# Substitutions in a minibinder against a plant bis(5'-adenosyl)-triphosphatase

The binder covered a surface made mostly of loops, bordered by short stretches of strand and helix, on a bis(5'-adenosyl)-triphosphatase from a flowering plant. Aromatic and aliphatic side chains lay there among polar and charged ones. All structures and effects on binding described here were computed rather than measured, and they may be mistaken.

Target sequence: MATLVSPVSCFRSSLAAAAVRFPIARASFRCSSSTEMETEHYKFGAYKIDQREVFYSTHLSYALVNLRPLLPGHILLFNFFFFIPRKRREVKRFVDLTPEETSDLWISAQKVGKQLEKYHRASSLTFAIQDGPQAGQTVPHVHIHIVPRKGGDFENNDEIYDAIDEKEKELKNTLDLDKERKDRSMEEMAQEADEYRKLFS

Starting binder sequence: DKELKRFNAELFSLIFKIYETIYENDHIDIFDYGEEITFALQTYIQREPPKAKIKKALRTARRVLREVKEKAAQ

Folding the sequences together gives this model.
Amino acid sequence: MATLVSPVSCFRSSLAAAAVRFPIARASFRCSSSTEMETEHYKFGAYKIDQREVFYSTHLSYALVNLRPLLPGHILLFNFFFFIPRKRREVKRFVDLTPEETSDLWISAQKVGKQLEKYHRASSLTFAIQDGPQAGQTVPHVHIHIVPRKGGDFENNDEIYDAIDEKEKELKNTLDLDKERKDRSMEEMAQEADEYRKLFS
Amino acid sequence: DKELKRFNAELFSLIFKIYETIYENDHIDIFDYGEEITFALQTYIQREPPKAKIKKALRTARRVLREVKEKAAQ
């Protein structure tokens, strides 16, 4: 009988003022005794995002390494939110960001892009937003694709845009999906994120 | 290192409570705490932060939480 057992009871003592025994992320572990298998897992809204994938974060934006990068250094930069049970700010469309969110997102894109271009010894960057379903957005959460570019990385320069469109289709399918096709392992993504974190310390 | 994991879990809990408090109170502007929250988040996602850094992040997060809760009570 498989049950999803949260870190159920045994929180070590310090329950903090919030008295939160198990953050939302911890609700995903095991059964029997409550001290088992606490995961260091961090969720953003309805999408399960492991914090080991996150290498850059501000109060309004965060950046993830990619499960299937189109090119080395392909990352996704999202407008930030936490899942808060009665109230949350998840912005589906770029046009609905506040001025502060917009500024933070693009300043973050500039900072991340600059470092990744240098790290990958690239000479250019592609920044792309597909805002809205008719533009190809498949995840209803504002995000920017950032891709370091080198001469010859695609035979035709415009191929990057078709690849991004296909990537968006895959993104929806992979966020909550079984990973049979070999994508990079979580350990590989965590290692890449660790390398990138060093660039922003 | 179990101590580092404990500090990191506490830091996450504080960050979560800060956001929860801000989002539940429309009159509190998250932008007023942007640098502090960013510092705490950057420290939280660092794999092995120096202990001095994570202790500073904890102090910062505790101060911000106290301030936002005080504003929430207004």

The binder was a helical protein of 74 residues that faced the target with its first two helices. Each trial made substitutions in the best design so far, called the reference, and was compared with it.

Trial 1. K5Y/S13N/I45M changed two helix 1 residues with no steady target contact, along with Ile45 in helix 2, which lay against target Val54, Phe55 and Tyr56 and made a backbone hydrogen bond to target Arg197. The variant ranked lower. It could not be placed confidently on the target. Flexible methionine may have filled that hydrophobic patch less well than branched isoleucine, although its effect was not isolated.

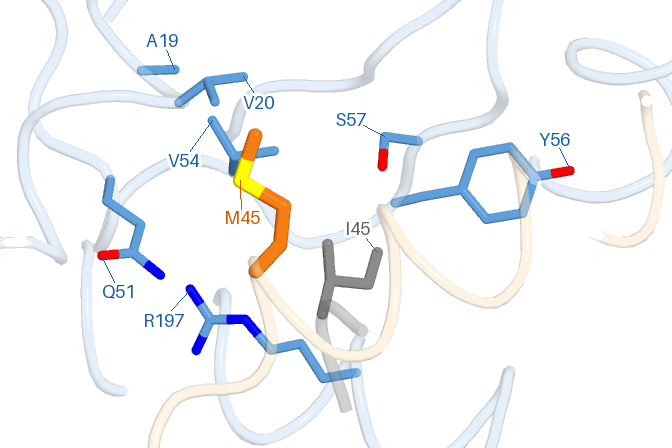
I45M is shown near target Val54, Tyr56 and Arg197, with the old side chain gray, the new one orange and target residues blue. The close-ups each come from a single predicted structure, whose polar contacts are dashed; the description keeps to bonds found in a majority of the models.

Trial 2. In E24M/Q42H/Y44F, binder Glu24 had grazed target Lys87, Gln42 had hydrogen-bonded to the backbone of target Ser57, and Tyr44 had touched target Tyr42 and hydrogen-bonded to Gln51. This was a poorer predicted binder, with no reliable pose. Phenylalanine lacks tyrosine's hydroxyl and histidine has a different reach from glutamine, so both hydrogen bonds may have suffered.

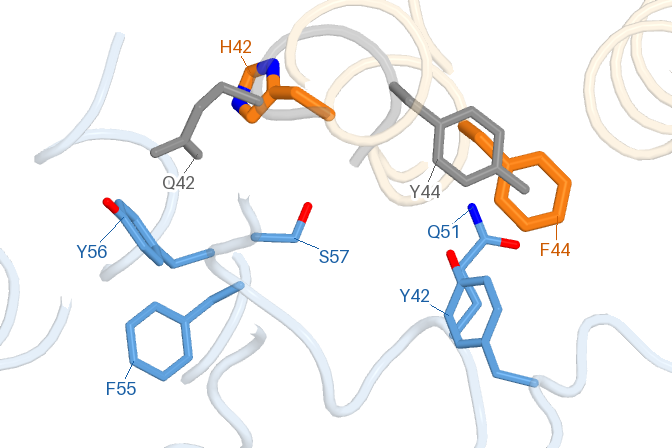
Y44F and Q42H are shown with target Tyr42, Gln51 and Ser57.

Trial 3. E20W/Y23I/G34K/Q46I replaced binder Glu20 and Tyr23, both resting on target Ile84, and Gly34 and Gln46, which just reached target His59 and Arg197, respectively. The design ranked lower, and its placement was uncertain. Tryptophan and lysine added considerable bulk near the target, making crowding one possible cause.

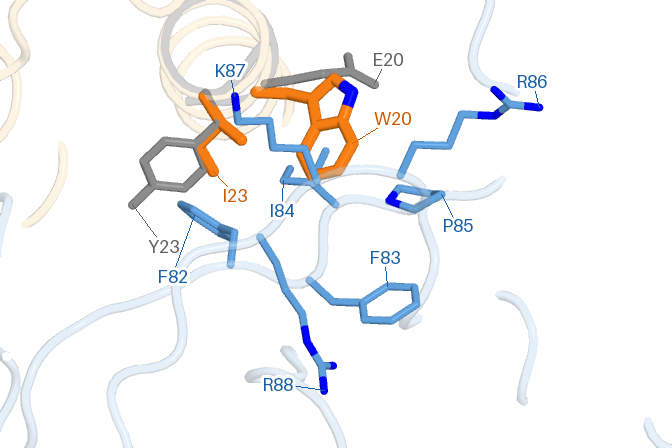
Y23I and E20W are overlaid on the earlier pose beside the target loop from Phe82 to Arg88.

Trial 4. I15D/K17F/Q42F/R47N altered binder Ile15, which leaned on target Phe82, and Lys17, which had no steady partner. It also replaced Gln42, bonded to target Ser57, and Arg47, salt-bridged to target Asp194. The result was a poorer predicted binder without a dependable pose. Aspartate is an unfavorable neighbor for an aromatic face, and phenylalanine offers no side-chain hydrogen bond, but no single cause could be identified.

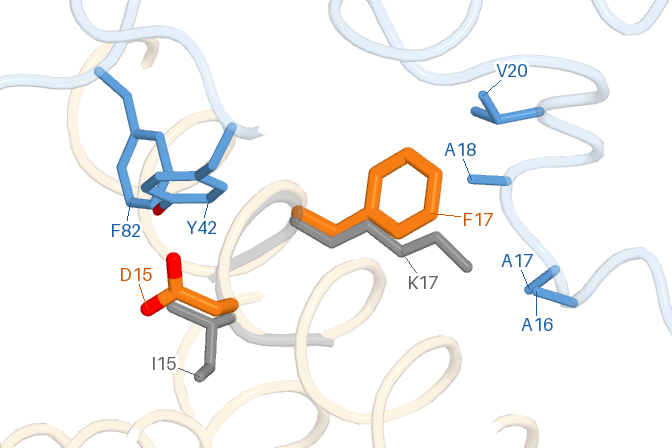
K17F and I15D are overlaid on the earlier pose near target Val20, Tyr42 and Phe82.

Trial 5. Y19H changed only binder Tyr19, a helix 1 residue that hydrogen-bonded to the backbone of target His59 and nestled against His59, Phe80 and Phe82. It ranked lower, and no convincing complex emerged. The shorter, more polar histidine probably could not both cover the aromatic rings and reach the backbone.

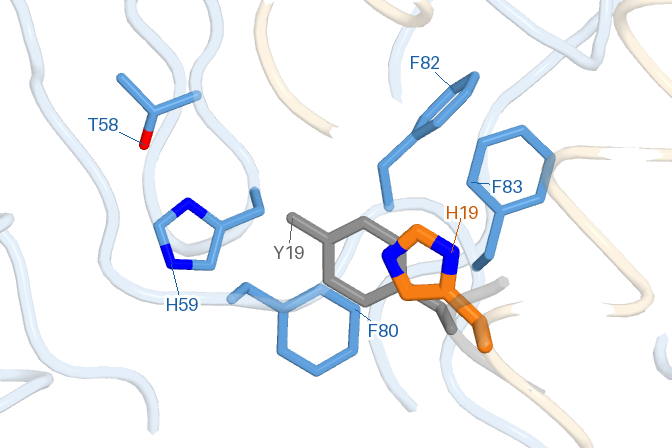
Y19H is shown among target His59, Phe80 and Phe82.

Trial 6. K17H replaced a helix 1 lysine that made no lasting contact with the target. The variant was a poorer predicted binder and had no trustworthy pose. The contacts did not explain this result.

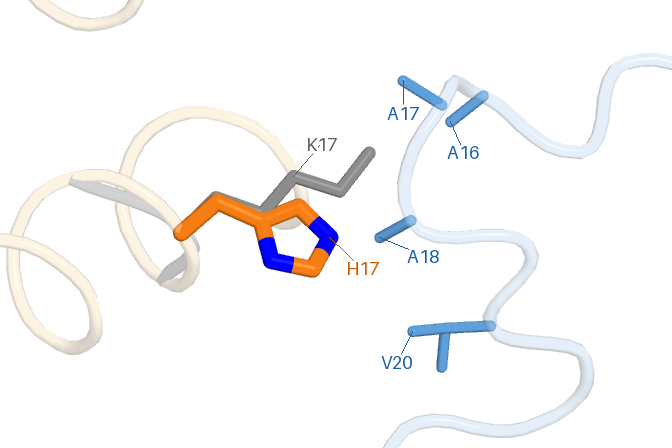
K17H is overlaid on the earlier pose near target Ala16, Ala17, Ala18 and Val20.

Trial 7. F16Y/E24M/Y44V/I45V changed binder Phe16, which sat on target Phe82 and Ile84, and Glu24, at the edge of target Lys87. It also shortened Tyr44 and Ile45, the partners of target Gln51 and the Val54 patch. This combination ranked lower, with its position unresolved. The two valines may have been too small to preserve the contacts at the end of helix 2.

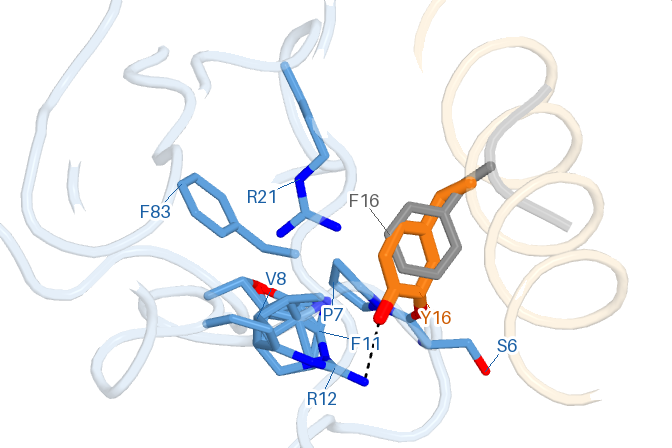
F16Y is shown with target Phe11, Arg21 and Phe83.

Trial 8. F16K put a long, positively charged side chain in place of the binder ring lying on target Phe82 and Ile84. It was a far better predicted binder and became the reference. The pose shifted, and Lys16 settled against target Phe83. Binder Tyr19 exchanged target Phe82 for Phe81 and Pro85, while binder Glu20 and Tyr23 left target Ile84. Lysine can lay its hydrocarbon stem on a ring while keeping its charge in water, and its flexibility may have let helix 1 fit this loop better.

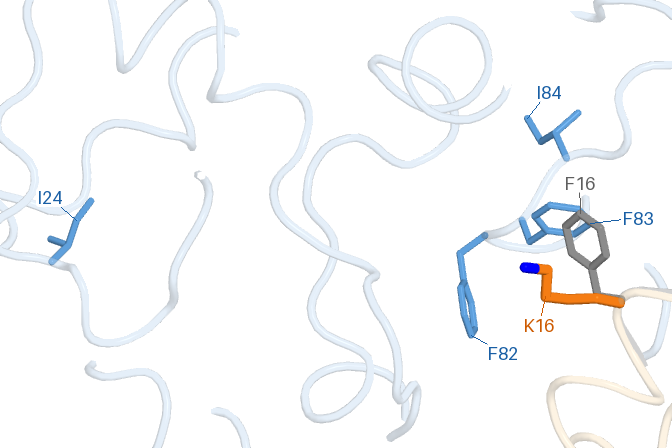
F16K is shown beside target Phe82, Phe83 and Ile84.

Trial 9. N8K/K16Y/L41Q changed binder Asn8, which had no steady contact, Lys16 on target Phe83, and Leu41 on target Phe81. The design ranked far lower. In a shifted pose, Tyr16 met target Phe22, and Gln41 touched target Phe83 and hydrogen-bonded to Ser57 and the Thr58 backbone. Lys8 found no partner, and binder Phe12, Tyr19 and Ile30 lost target Phe82, Pro85 and Leu60, respectively. The new hydrogen bonds apparently did not make up for the lost hydrophobic packing.

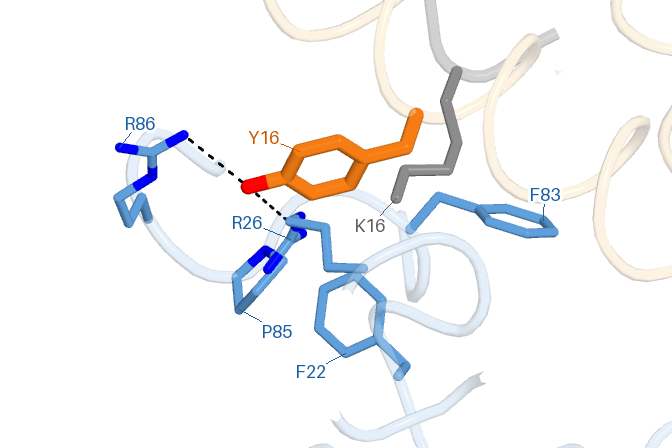
K16Y is shown with target Phe22, Phe83 and Pro85.

Trial 10. A9G/F12Q/G34V/R47K replaced binder Ala9, which had no steady partner, Phe12 on target Phe81 and Phe82, Gly34 near target His59, and Arg47, paired with target Asp194. A far poorer predicted binder resulted, with no credible pose. Glycine tends to destabilize helices and glutamine removed an aromatic surface, so either could have contributed.

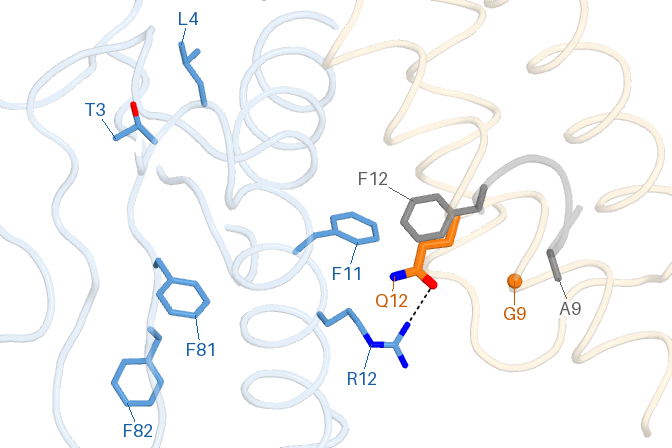
F12Q and A9G are shown near target Phe11, Phe81 and Phe82.

Trial 11. E20M/Q42Y/Y44N/I45S changed binder Glu20, which touched target Phe83 and lay near the like charge of target Glu38. It also replaced Gln42, Tyr44 and Ile45, which engaged target Ser57, Gln51 and the Val54 patch, respectively. The variant ranked far lower and could not be positioned reliably. Any relief of charge repulsion was probably outweighed by disturbing three neighboring helix 2 contacts.

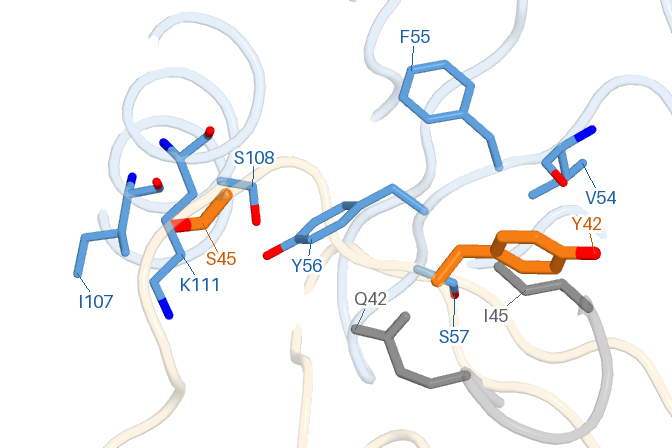
Q42Y and I45S are overlaid on the earlier pose beside target Val54, Phe55, Tyr56 and Ser57.

Trial 12. R47P replaced the arginine in the loop after binder helix 2, which touched target Asp194 and formed a salt bridge with it. The design ranked lower. The pose moved, and Pro47 rested on target Arg197. In this setting, a small nonpolar contact seemed not to compensate for the lost charge pair.

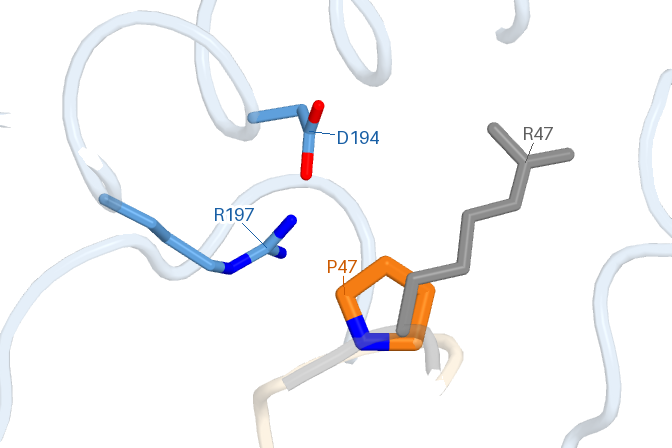
R47P is shown with target Asp194 and Arg197, the old binder overlaid on the new pose.

Trial 13. A40I enlarged a helix 2 residue with no steady target contact. This made a poorer predicted binder. Ile40 did not reach the target either, yet the pose changed: binder Tyr19 left target Phe81 and Pro85 for Phe82, binder Ile15 also met Phe82, and binder Phe12 met target His41. The effect was presumably indirect, perhaps through the packing of the binder's own helices.

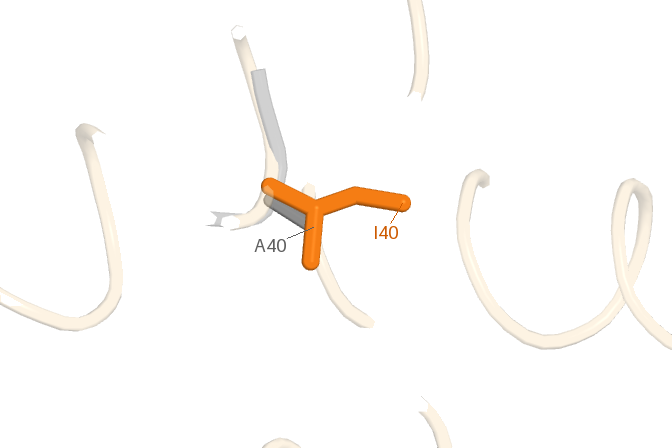
A40I is shown with no target residue close enough to be drawn.

Trial 14. Y23M/E24F/F31L/R47Q changed binder Tyr23, which lay against target Phe80, Pro85 and Arg88, and Glu24, which brushed target Lys87. It also replaced Phe31 on target Glu100 and Arg47, the partner of target Asp194. The variant ranked far lower, with no well-defined pose. Losing a broad ring and an acid beside a basic loop was a plausible cause, though not a separable one.

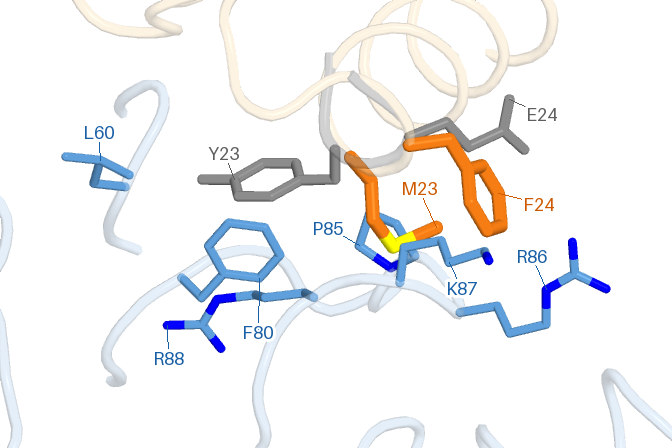
Y23M and E24F are overlaid on the earlier pose near target Phe80, Pro85, Lys87 and Arg88.

Trial 15. F31V/A40I/R47P/K69E changed binder Phe31 on target Glu100, Arg47 at target Asp194, and two residues without steady contacts, Ala40 and the helix 3 residue Lys69. The design ranked higher and became the reference. In a shifted pose, Val31 kept the Glu100 contact, Pro47 lay on target Arg197, and binder Phe12 left target Phe82. Ile40 and Glu69 stayed off the target. A40I and R47P had each ranked lower alone, so the gain may have come from F31V, K69E or the combination; the contacts did not settle which.

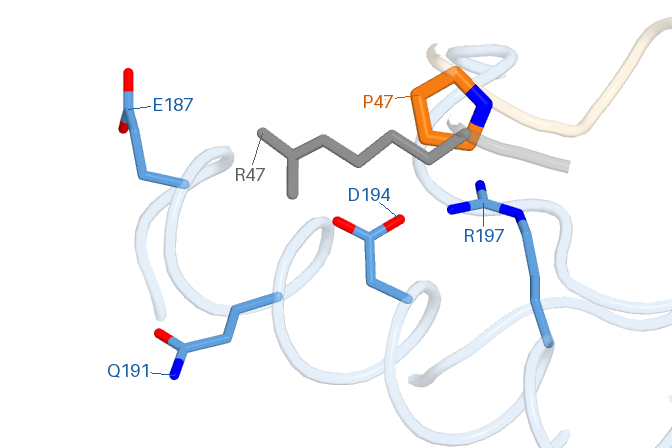
R47P is shown near target Gln191, Asp194 and Arg197.

Trial 16. N8K/D29S/E35K changed residues in helix 1, the following loop and helix 2, none in steady contact with the target. This was a better predicted binder, and it became the reference. Lys8 just reached target Gln51, while Ser29 and Lys35 had no steady partners. The added positive charge may have suited nearby target acids such as Glu40 and Glu100, but no new salt bridge supported that idea.

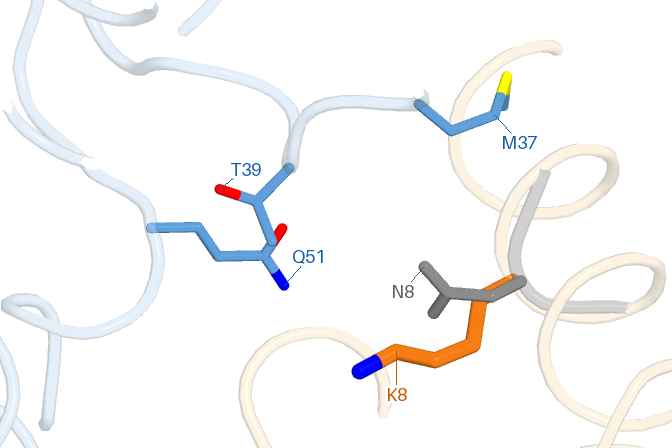
N8K is shown with target Met37, Thr39 and Gln51.

Trial 17. F12L/E20A/E24L/V31T replaced binder Phe12 on target Glu40, Glu20 with no steady partner, Glu24 in a salt bridge with target Arg86, and Val31 on target Glu100. It ranked far lower. The pose shifted, leaving Leu12 only grazing target Tyr42, and Ala20 and Leu24 without contacts. Thr31 still touched Glu100, while binder Tyr23 traded target Arg88 for Ile84. Losing both the salt bridge and the ring at position 12 probably loosened helix 1.

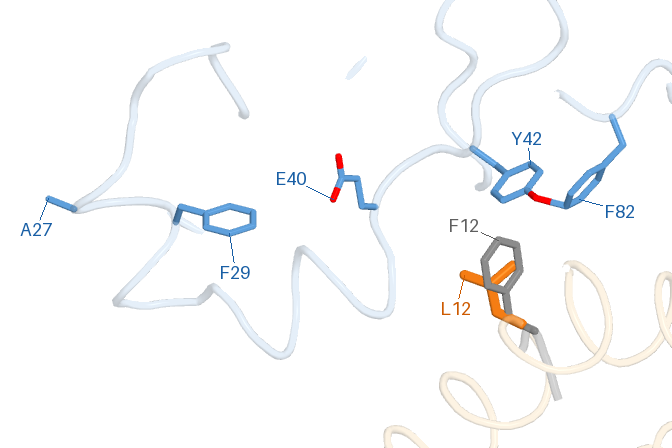
F12L is shown near target Glu40, Tyr42 and Phe82.

The best design overall came from trial 16 and carried N8K/F16K/D29S/F31V/E35K/A40I/R47P/K69E. It was a far better predicted binder than the start, and its interface was modelled with confidence.

Final binder sequence: DKELKRFKAELFSLIKKIYETIYENDHISIVDYGKEITFILQTYIQPEPPKAKIKKALRTARRVLREVEEKAAQ

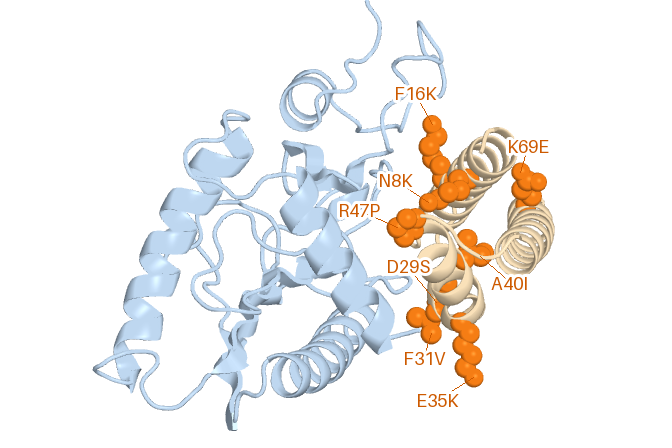
The final complex is shown with the target pale blue, the binder pale orange and side chains that differ from the start as orange spheres.

The predictions favored a binder that held the target's phenylalanine-rich loop and the segment from Val54 to Leu60 together. On helix 1, the clearest evidence was for flexible lysine rather than phenylalanine at position 16, beside target Phe83, and for tyrosine at 19, touching target Phe81 and bonding to the His59 backbone. The best design also kept a ring at 12 on target Glu40, a ring at 23 on target Pro85 and Arg88, and an acid at 24 paired with target Arg86.

Helix 2 supplied hydrophobic side chains: Ile30 and Ile37 around target His59, Val31 on target Glu100, Leu41 on target Phe82 and Ile45 on the Val54 patch. Its Thr38, Gln42 and Tyr44 hydrogen-bonded to the target's His59 backbone, Ser57 backbone and Gln51, respectively. Just beyond it, proline at 47 was favored only alongside other substitutions.

The predictions argued against histidine at 17 or 19 and, less firmly because these changes came in groups, against polar residues at 41 or 45, loss of the rings at 12, 23 or 44, and replacement of Gln42. They also favored judging substitutions in combination, since even positions away from the target could move the whole pose.